Edits to a nanobody directed at an archaeal flavodoxin-like protein

The target is a flavodoxin-like domain-containing protein from a Candidatus Diapherotrites archaeon.

Target sequence: MKKVLIAYYSFGETKSVADRINKILEKEMSSQIFLIEDKKNYSIKDQFKKEKELELKNPVPSMKEIDYLFIGSPIVSFSSAPIVNVFLKNLNQKELSNKKIFLFATGIGLPGNTIKKMRGILSMNGIDVEKDRVFSSIFRFDEKKLKEVDEFIKETIKK

Starting nanobody, numbered sequentially along the chain: QVKLEESGGGLVQAGGSLRLSCAASERPFILSDMAWFRQAPGAEREFVAVISWNGDIAYYADSVKGRFTISRDNAKVTVYLQMNNLKREDTAVYFCAVLAIEEDDGNPRQSYYWGQGTQVTVSS

This is the structural model for those sequences.
């Protein structure tokens, strides 16, 4: 049985996407959620101000038995959340060799560099990303918008 | 309830200028990126410009780059759009948007707020 880790930080919409991914994959796989949180529980504004001081509340789990890793962030000020950047920097390249890594982000369709930023951090550590997707709505996500997650999973989980 | 009020629209000759303003009603946002979108008759709403919560970073649609300037008053939740060298293609209803992080029962959440729009009409 394949093992999946879904790691994310959220104010709501990223959680909705992560929960949908988990719901789909837990039918056929061992699926786990890891909440990316900072140790001192800074607000997002303070995360930007204190980025060099951020520490993960919970350490990055071992990836040795994970086959698929999904990493999600809200789009905030055109970028990934600073605590997500900390998570990405703490990933162990040696444990992720031959693993499939996927990125997702949520926002309202504004331009920005969130996925590029996340890929760039991983690339500096020699970690390749298999696929990524931005989920956007100018309104709150509803079931119709969450069906786009189903399409993303089909694209990522091929035999 | 947060209300966004746009102002500054109107009729202007091609080559002219307008300054749009948008103010949010009182609400303590943790963070608020602010944007302008527009919609011409029979078209989909399209992105125009966005500015970060601290005012340091802005992005523009290619069609308005160099002609429009987005700015904000960091002491208020107020955003401006200075529109210079207006063209007939700029005719549209312009909508203000706030992309906010706010507290809801002590928990932060992301919210999106839209104004009702202000008409900009550019005549030849």
């Amino acid at each position: 049985m394949k093992k999946v880790l879904i790691a994310y930080y959220s104010f709501g919409e990223t959680k909705s996407v992560a929960d949908r991914i988990n719901k789909i994959l837990e039918k056929e796989m061992s699926s786990q959620i890891f909440l990316i949180e900072d140790k001192k529980n800074y607000s997002i504004k303070d995360q930007f101000k204190k980025e060099k001081e951020l520490e993960l509340k919970n350490p990055v789990p071992s990836m040795k038995e994970i086959d698929y890793l999904f990493i999600g962030s809200p789009i905030v000020s055109f970028s990934s959340a600073p605590i997500v950047n900390v998570f990405l920097k703490n990933l162990n390249q040696k444990e992720l060799s031959n693993k499939k890594i996927f990125l997702f982000a949520t926002g309202i369709g504004l331009p920005g560099n969130t996925i590029k930023k996340m890929r760039g951090i991983l690339s500096m550590n020699g970690i390749d990303v298999e696929k990524d997707r931005v989920f956007s709505s100018i309104f709150r996500f509803d079931e119709k918008k969450l069906k786009e997650v189903d399409e993303f999973i089909k694209e990522t989980i091929k035999k | 309830q947060v209300k966004l009020e746009e102002s500054g629209g109107g009729l202007v000759q091609a080559g002219g200028s307008l300054r749009l303003s948008c103010a949010a009603s009182e609400r303590p946002f943790i963070l608020s990126d602010m944007a302008w979108f527009r919609q011409a008759p029979g078209a989909e709403r399209e992105f125009v410009a966005v500015i970060s919560w601290n005012g340091d970073i802005a992005y523009y649609a290619d069609s308005v780059k160099g002609r429009f300037t987005i700015s904000r008053d960091n002491a208020k939740v107020t955003v401006y759009l200075q529109m210079n060298n207006l063209k007939r293609e700029d005719t549209a209803v312009y909508f203000c948007a706030v992309l906010a992080i706010e507290e809801d029962d002590g928990n932060p959440r992301q919210s999106y707020y839209w104004g009702q729009g202000t008409q900009v009409t550019v005549s030849s």

No experiment stands behind these structures or binding outcomes; all are computed predictions.

Mutant 1. Scored p.Ser52Glu with p.Tyr112His against the starting design, the initial baseline. Verdict: a predicted loss. In the baseline, binder Ser52 (CDR2) lies against target Phe78, and binder Tyr112 (CDR3) against target Ile108. The mutant has no reliable placement, so its contacts are unknown. A charge beside a phenyl ring and a smaller, more polar ring beside isoleucine are both plausible costs.

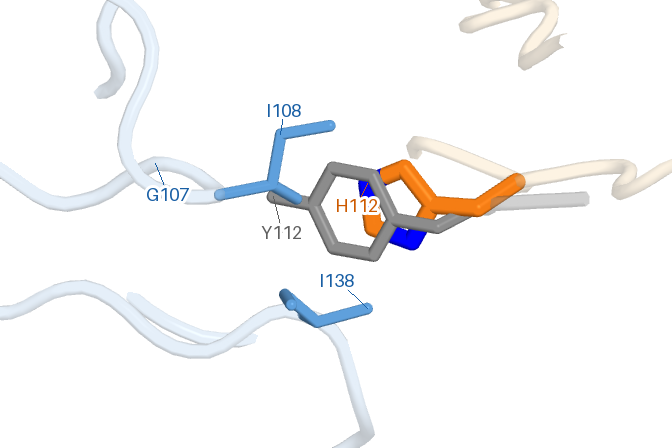
Close-up of p.Tyr112His with target Gly107, Ile108 and Ile138, showing the old side chain in gray, the new one in orange and target residues in blue. Dashes in these pictures mark polar contacts in a single prediction; a bond that most other predictions lack is treated as absent in the text.

Mutant 2. In this model, p.Ile30Val with p.Glu102Val appears to leave the binder about as good at binding the target. Binder residue 30 (CDR1) hydrogen-bonds to target Lys45 through its backbone, which valine does as well as isoleucine. Binder residue 102 (CDR3) makes no lasting contact as either glutamate or valine. Neither side chain seems to matter much here, and the baseline stays.

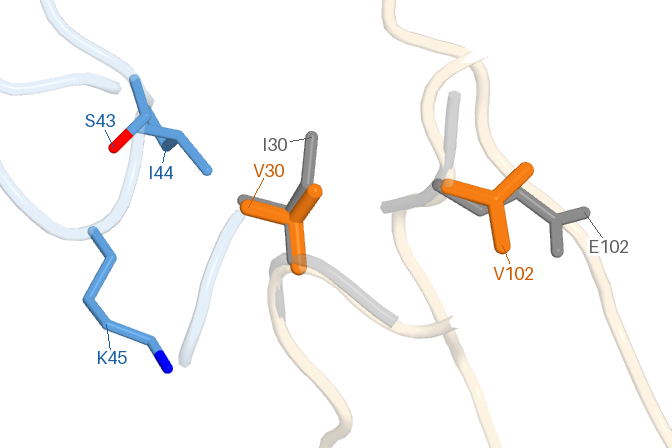
Close-up of p.Ile30Val and p.Glu102Val with target Ser43, Ile44 and Lys45.

Mutant 3. In the p.Tyr59Leu, p.Gln110Ile variant, predicted recognition of the target is poorer than in the baseline. Binder Tyr59 (CDR2) rests on target Phe78 and Pro111 and hydrogen-bonds to target Asn113, while binder Gln110 (CDR3) sits against target Phe11. The mutant's position is uncertain. Leucine has neither a ring nor a polar tip, and isoleucine branches where glutamine is slender, so either edit could be responsible.

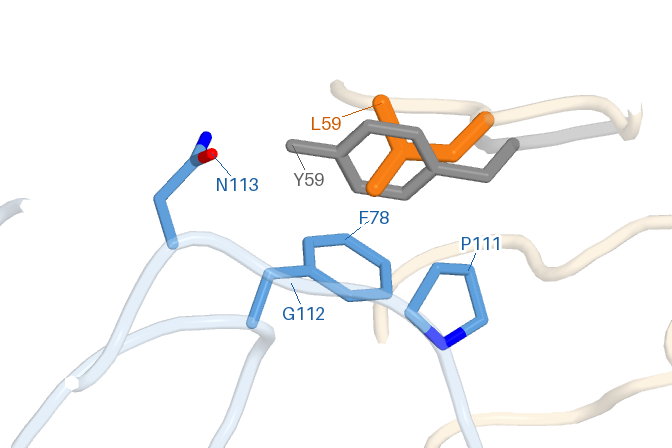
Close-up of p.Tyr59Leu with target Phe78, Pro111, Gly112 and Asn113.

Mutant 4. p.Tyr59Phe with p.Tyr112Asp: predicted binding deteriorates versus the baseline. No dependable arrangement of the complex emerges. Phenylalanine keeps the ring at binder position 59 but lacks the hydroxyl that presumably reaches target Asn113. Aspartate at binder position 112 offers a small charged group where an aromatic face covered target Ile108. That harsher change prevents any separate judgment of the hydroxyl.

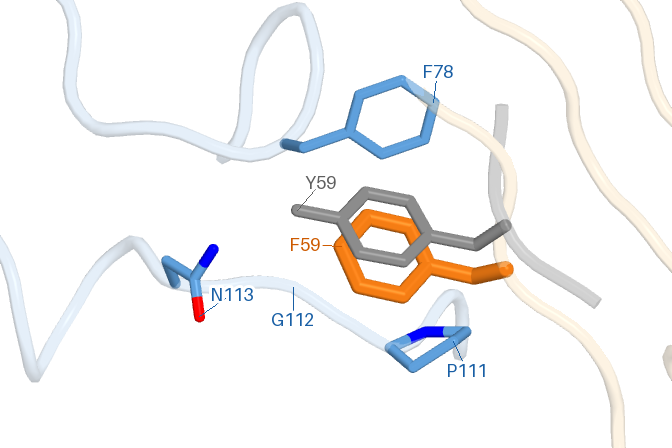
Close-up of p.Tyr59Phe with target Phe78, Pro111, Gly112 and Asn113.

Mutant 5. Our calculations indicate that p.Asp33His with p.Gln110Ile disfavors complex formation. Binder Asp33 (CDR1) hydrogen-bonds to both the side chain and the backbone of target Ser77. A bulkier imidazole is unlikely to reproduce that compact pairing, though the mutant is too poorly placed to check. The binder also loses Gln110 beside target Phe11, as in mutant 3, so the cost cannot be assigned to histidine alone.

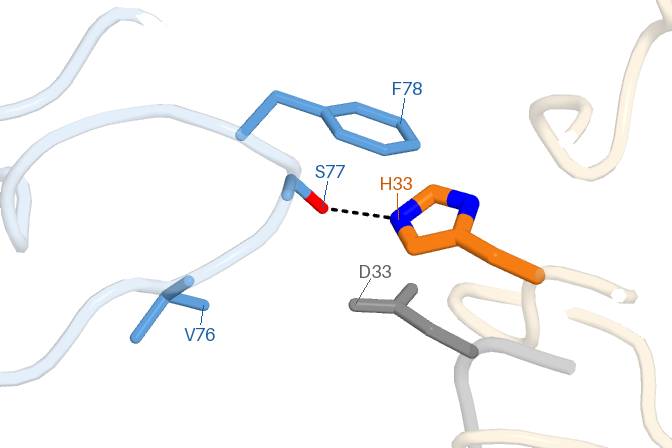
Close-up of p.Asp33His with target Val76, Ser77 and Phe78.

Mutant 6. Scored p.Leu31Thr with p.Trp53Leu. Verdict: a predicted loss. Binder Leu31 (CDR1) nestles among target Ile44, Phe48 and Val76, a hydrophobic patch formed by a helix and a loop. Binder Trp53 (CDR2) leans on target Lys45 and hydrogen-bonds to target Ser77. The mutant finds no trustworthy orientation. Both replacements are smaller and probably cover less of this surface, and leucine has no counterpart to the indole's hydrogen-bond donor.

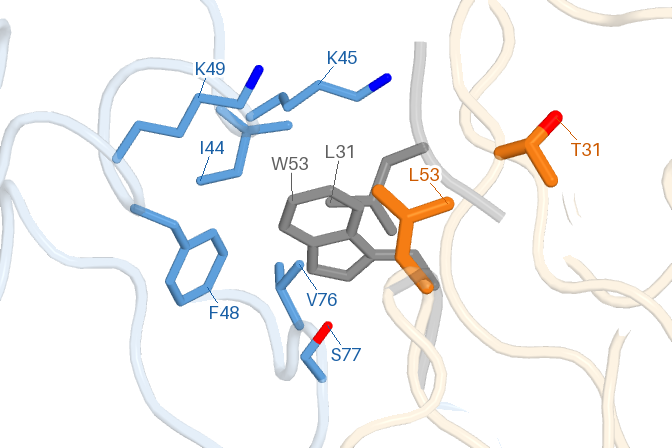
Close-up of p.Leu31Thr and p.Trp53Leu, laid onto the baseline's pose, with target Ile44, Lys45, Phe48, Lys49, Val76 and Ser77.

Mutant 7. In this model, p.Ile101Leu with p.Gln110Leu appears to leave the binder worse at binding the target. Both CDR3 residues meet target Phe11 in the baseline, and binder Ile101 also touches target Ile44. No new contacts can be read with confidence. Leucine is a natural partner for phenylalanine, so the result suggests that shape or loop conformation counts for more here than hydrophobicity alone.

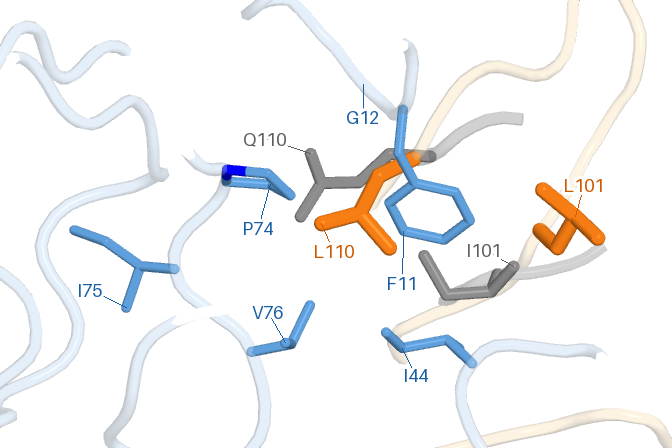
Close-up of p.Gln110Leu and p.Ile101Leu with target Phe11, Gly12, Ile44, Pro74, Ile75 and Val76.

Mutant 8. In the p.Tyr59Lys, p.Arg109Ile variant, modelled recognition of the target is poorer than in the baseline. The binding geometry is unresolved. Lysine at binder position 59 can donate hydrogen bonds, but it offers no flat face to target Phe78 and Pro111. Binder Arg109 (CDR3) only grazes target Phe11 in the baseline, which makes the missing tyrosine the likelier cause, without proving it.

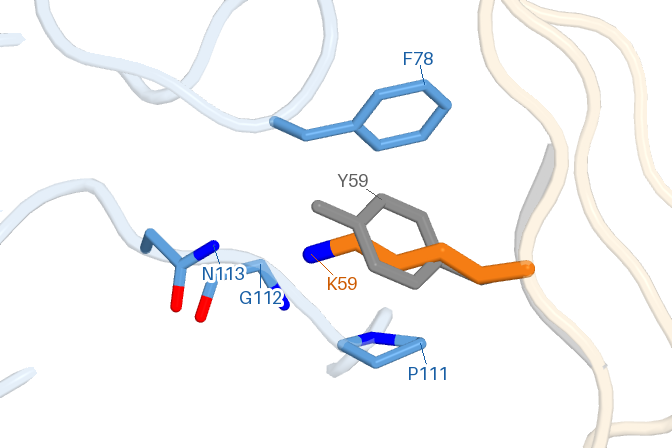
Close-up of p.Tyr59Lys, laid onto the baseline's pose, with target Phe78, Pro111, Gly112 and Asn113.

Mutant 9. p.Ile101Leu with p.Ser111Asn: predicted binding deteriorates versus the baseline. Again the binder cannot be placed reliably. Binder Ser111 (CDR3) has no persistent target contact to lose, whereas binder Ile101 bridges target Phe11 and Ile44. Together with mutant 7, this hints that isoleucine's branching suits the site better than leucine's, although asparagine could also disturb the loop.

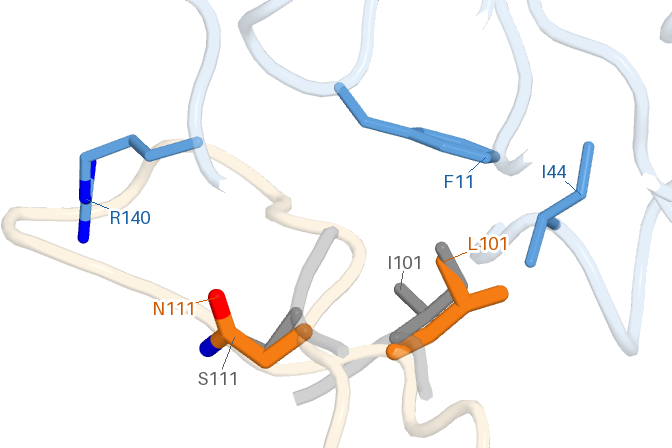
Close-up of p.Ile101Leu and p.Ser111Asn with target Phe11, Ile44 and Arg140.

Mutant 10. Our calculations indicate that p.Asp33Lys with p.Ile51Tyr disfavors complex formation. Lysine replaces the binder's short hydrogen-bond acceptor at target Ser77 with a long, positive donor. Binder Ile51 (CDR2) just brushes target Phe78; this position usually points into the nanobody's core, where tyrosine may be too large. With no credible model of the bound mutant, both explanations remain inferences.

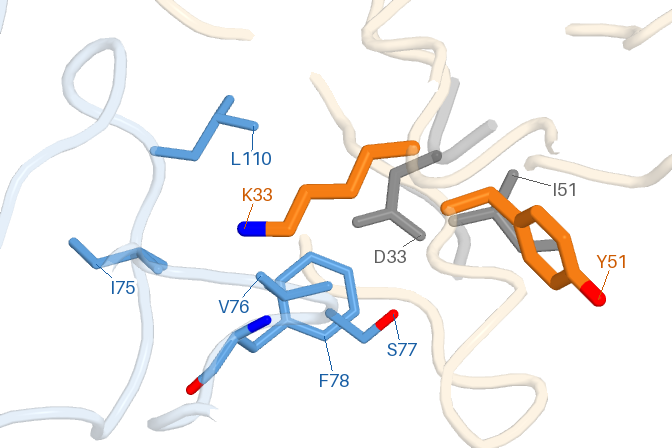
Close-up of p.Asp33Lys and p.Ile51Tyr, laid onto the baseline's pose, with target Ile75, Val76, Ser77, Phe78 and Leu110.

Mutant 11. Scored p.Tyr59Val with p.Leu99Val. Verdict: a predicted loss. Binder Leu99 (CDR3) spans target Ile108 and Leu110 in the baseline. The mutant's contacts are undetermined, but valine may be too short both there and at binder position 59, where tyrosine reaches target Phe78, Pro111 and Asn113. Leucine, phenylalanine, lysine and valine have now each replaced Tyr59 in a poorer mutant, always alongside another edit.

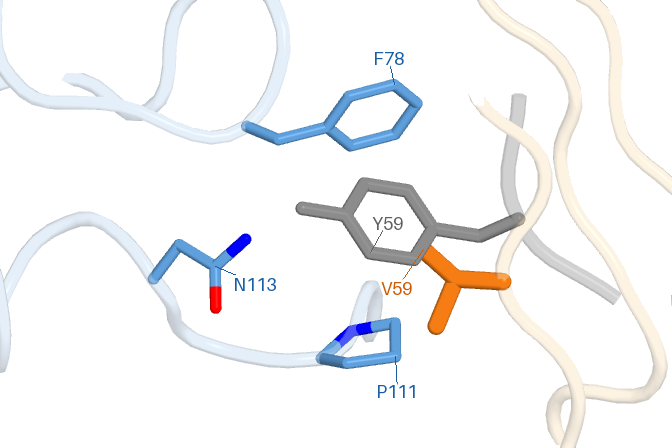
Close-up of p.Tyr59Val with target Phe78, Pro111 and Asn113.

Mutant 12. In this model, p.Arg109Glu with p.Tyr112Ser appears to leave the binder far worse at binding the target. No convincing complex results. Serine strips away the binder's ring beside target Ile108, continuing the pattern of smaller, polar residues faring poorly at position 112. Glutamate reverses the charge at binder position 109, whose slight contact with target Phe11 says little about its share of the drop.

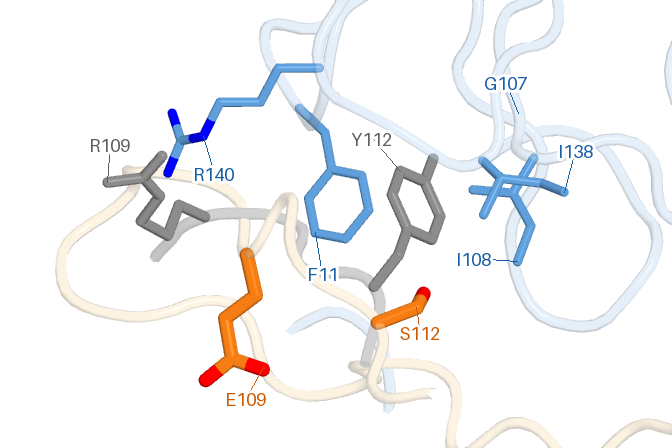
Close-up of p.Arg109Glu and p.Tyr112Ser with target Phe11, Gly107, Ile108, Ile138 and Arg140.

Mutant 13. In the p.Arg109Asn, p.Gln110Val variant, predicted recognition of the target is poorer than in the baseline. Both edits shorten binder side chains near target Phe11, and the mutant's placement is doubtful. Like isoleucine and leucine, valine at binder position 110 lacks glutamine's unbranched stem and amide, either of which may matter. The baseline is still the starting design.

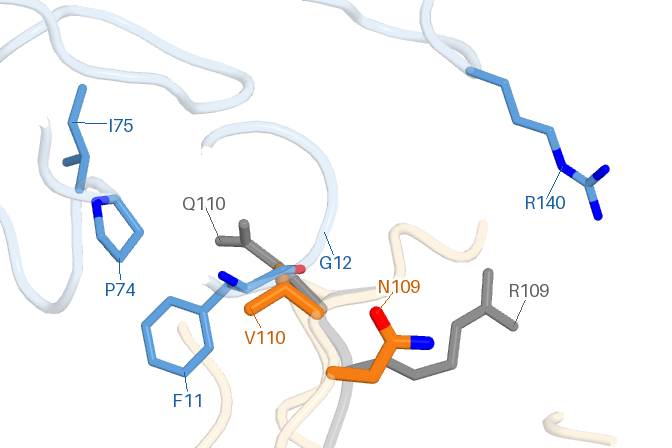
Close-up of p.Gln110Val and p.Arg109Asn with target Phe11, Gly12, Pro74, Ile75 and Arg140.

Mutant 14. p.Ser52Ala with p.Tyr112Trp: predicted binding improves greatly over the baseline. Binder Ala52 keeps serine's contact with target Phe78, now without a hydroxyl next to the ring. Where binder Tyr112 lay on target Ile108, Trp112 hydrogen-bonds to the backbone of target Ile138 and rests against target Phe139. The indole supplies both a donor and a broad face, which plausibly suits this loop. The whole binder shifts: its framework Phe37 moves from target Leu110 to Phe139, its Tyr59 reaches target Leu110, and its Pro108 forms a backbone-to-backbone hydrogen bond with target Gly12. In exchange, binder Leu31 leaves target Ile44, and binder Asp33 loses its bond to the backbone of target Ser77. The two edits share the credit, and both carry forward as the new baseline.

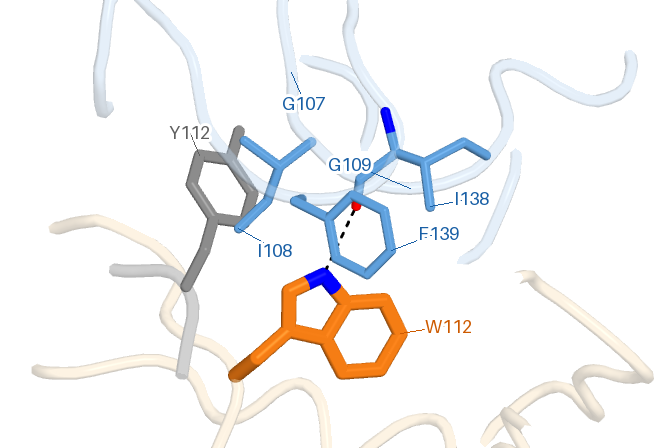
Close-up of p.Tyr112Trp with target Gly107, Ile108, Gly109, Ile138 and Phe139.

Mutant 15. Our calculations indicate that p.Ile30Val with p.Val50Met favors complex formation over the new baseline. In the shifted pose, binder Val50 (CDR2) touches only target Phe78; the longer, flexible Met50 reaches target Leu110 as well. Binder Asp33 gives up a contact with target Phe78 and recovers its bond to the backbone of target Ser77. Binder residue 30 holds no stable contact before or after, so methionine is the likelier contributor, though it is not tested alone. Both edits join the baseline.

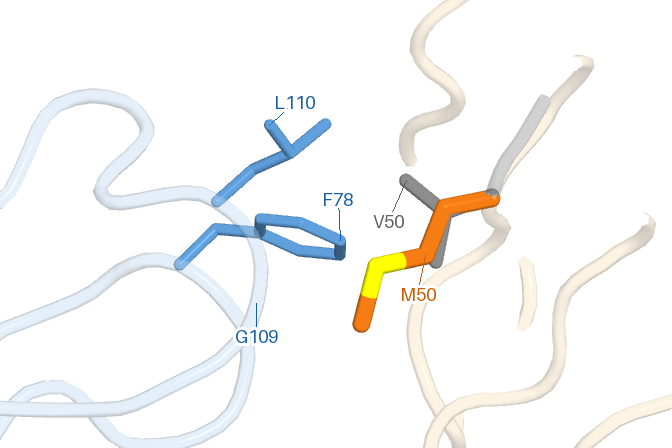
Close-up of p.Val50Met with target Phe78, Gly109 and Leu110.

Mutant 16. Scored p.Leu31Gln with p.Ala52Met. Verdict: a large predicted loss. Binder Leu31 now lies along target Lys45, which Gln31 scarcely reaches. Binder Met52 still meets target Phe78, but neighboring Trp53 loses target Phe48 and Val76, and binder framework Phe47 loses target Ile138. The added bulk at 52 may push CDR2 out of place, consistent with the result for glutamate there. Like threonine, glutamine at 31 may be too polar.

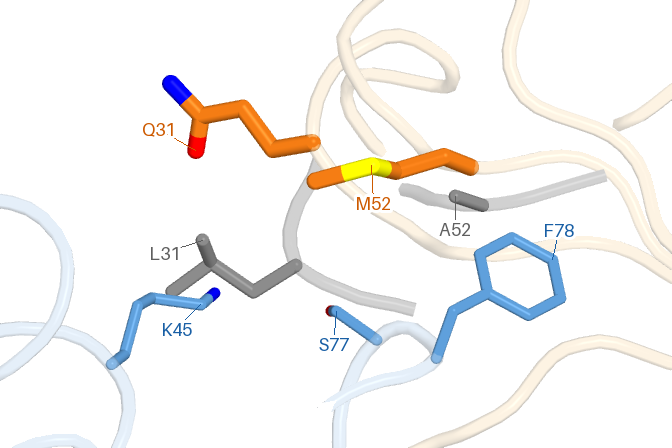
Close-up of p.Ala52Met and p.Leu31Gln with target Lys45, Ser77 and Phe78.

Mutant 17. In this model, p.Met50Tyr with p.Trp112Leu appears to leave the binder far worse at binding the target. Binder Tyr50 keeps methionine's partners, target Phe78 and Leu110. Binder Leu112 touches target Ile108 and Ile138 but forfeits the backbone hydrogen bond and the contact with target Phe139. The binder shifts, its Phe37, Phe47 and Leu99 gaining contacts at target Leu110 or Pro111. Meanwhile its Leu31, Asp33 and Phe37 lose packing against target Lys45, Ser77 and Phe139, respectively. This partial return to the starting contacts suggests that tryptophan anchors the better pose, though the bulk of Tyr50 may contribute.

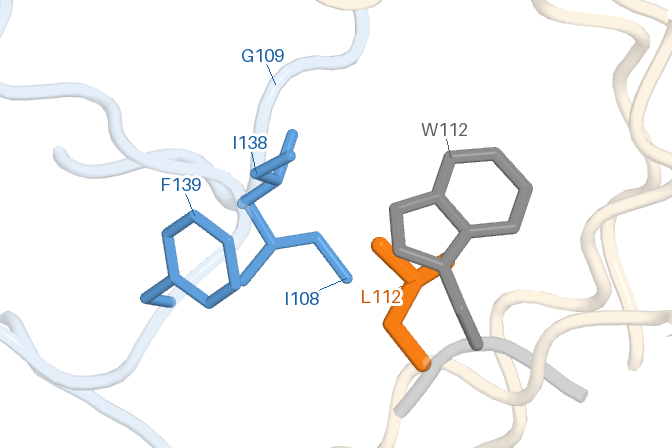
Close-up of p.Trp112Leu with target Ile108, Gly109, Ile138 and Phe139.

Mutant 18. In the p.Ile51Lys, p.Leu99Ile variant, predicted recognition of the target is far poorer than in the baseline. Binder Leu99 sits firmly on target Ile108, whereas Ile99 only skims target Ile108 and Gly109. Binder Gln110 and Trp112 move onto target Ile108, with Trp112 bonding to its backbone and losing target Phe139. Binder Phe47 and Trp53 lose target Ile138 and Val76, respectively. Like valine, isoleucine branches close to the backbone and may lack the reach needed at 99. Binder residue 51 remains marginal to target Phe78, so any cost of lysine probably arises within the nanobody's fold.

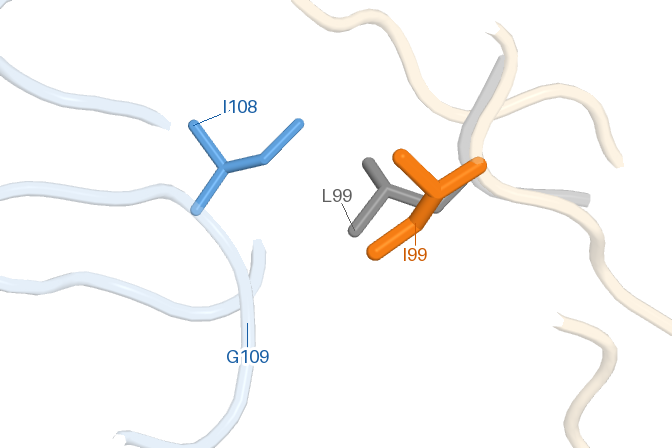
Close-up of p.Leu99Ile with target Ile108 and Gly109.

The best design is mutant 15, carrying p.Ile30Val, p.Val50Met, p.Ser52Ala and p.Tyr112Trp. Its interface is modelled with confidence, and it is predicted to bind far better than the starting nanobody.

Final sequence: QVKLEESGGGLVQAGGSLRLSCAASERPFVLSDMAWFRQAPGAEREFVAMIAWNGDIAYYADSVKGRFTISRDNAKVTVYLQMNNLKREDTAVYFCAVLAIEEDDGNPRQSWYWGQGTQVTVSS

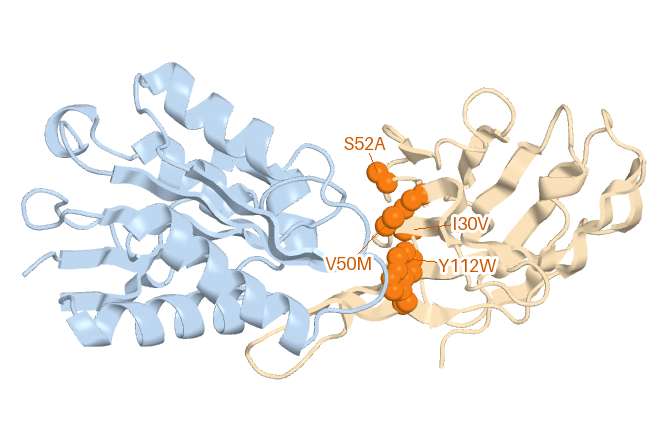
The whole final complex, with the target in pale blue, the binder in pale orange and side chains that differ from the start as orange spheres.

The predictions favor a binder that covers the target's hydrophobic loop residues and adds a few well-placed polar bonds. At target Ile138 and Phe139, they favor a large aromatic donor at binder position 112, namely tryptophan, supported by framework Phe37, Phe47 and Trp114. Around target Phe78 and Leu110, they favor a flexible hydrophobe at 50 (Met), a small residue at 52 (Ala), and Ile57 and Tyr59. Binder Asp33 supplies a short acceptor for target Ser77, Trp53 covers target Phe48 and Val76, and Leu31 and Leu99 provide nonpolar reach to target Lys45 and Ile108, respectively.

At the target loop from Ser10 to Glu13, binder Ile101, Pro108 and Gln110 surround Phe11. Binder Asn107 and Pro108 hydrogen-bond to this loop, and binder Arg109 forms a salt bridge with target Glu13.

Since all edits come in pairs, the cautions for single positions are inferences. The predictions disfavor smaller residues at binder position 112, bulk or charge at 52, polar residues at 31, early branching at 99, and aliphatic replacements for Gln110. They also favor leaving binder Asp33, Ile51, Trp53, Tyr59, Ile101 and Arg109 in place.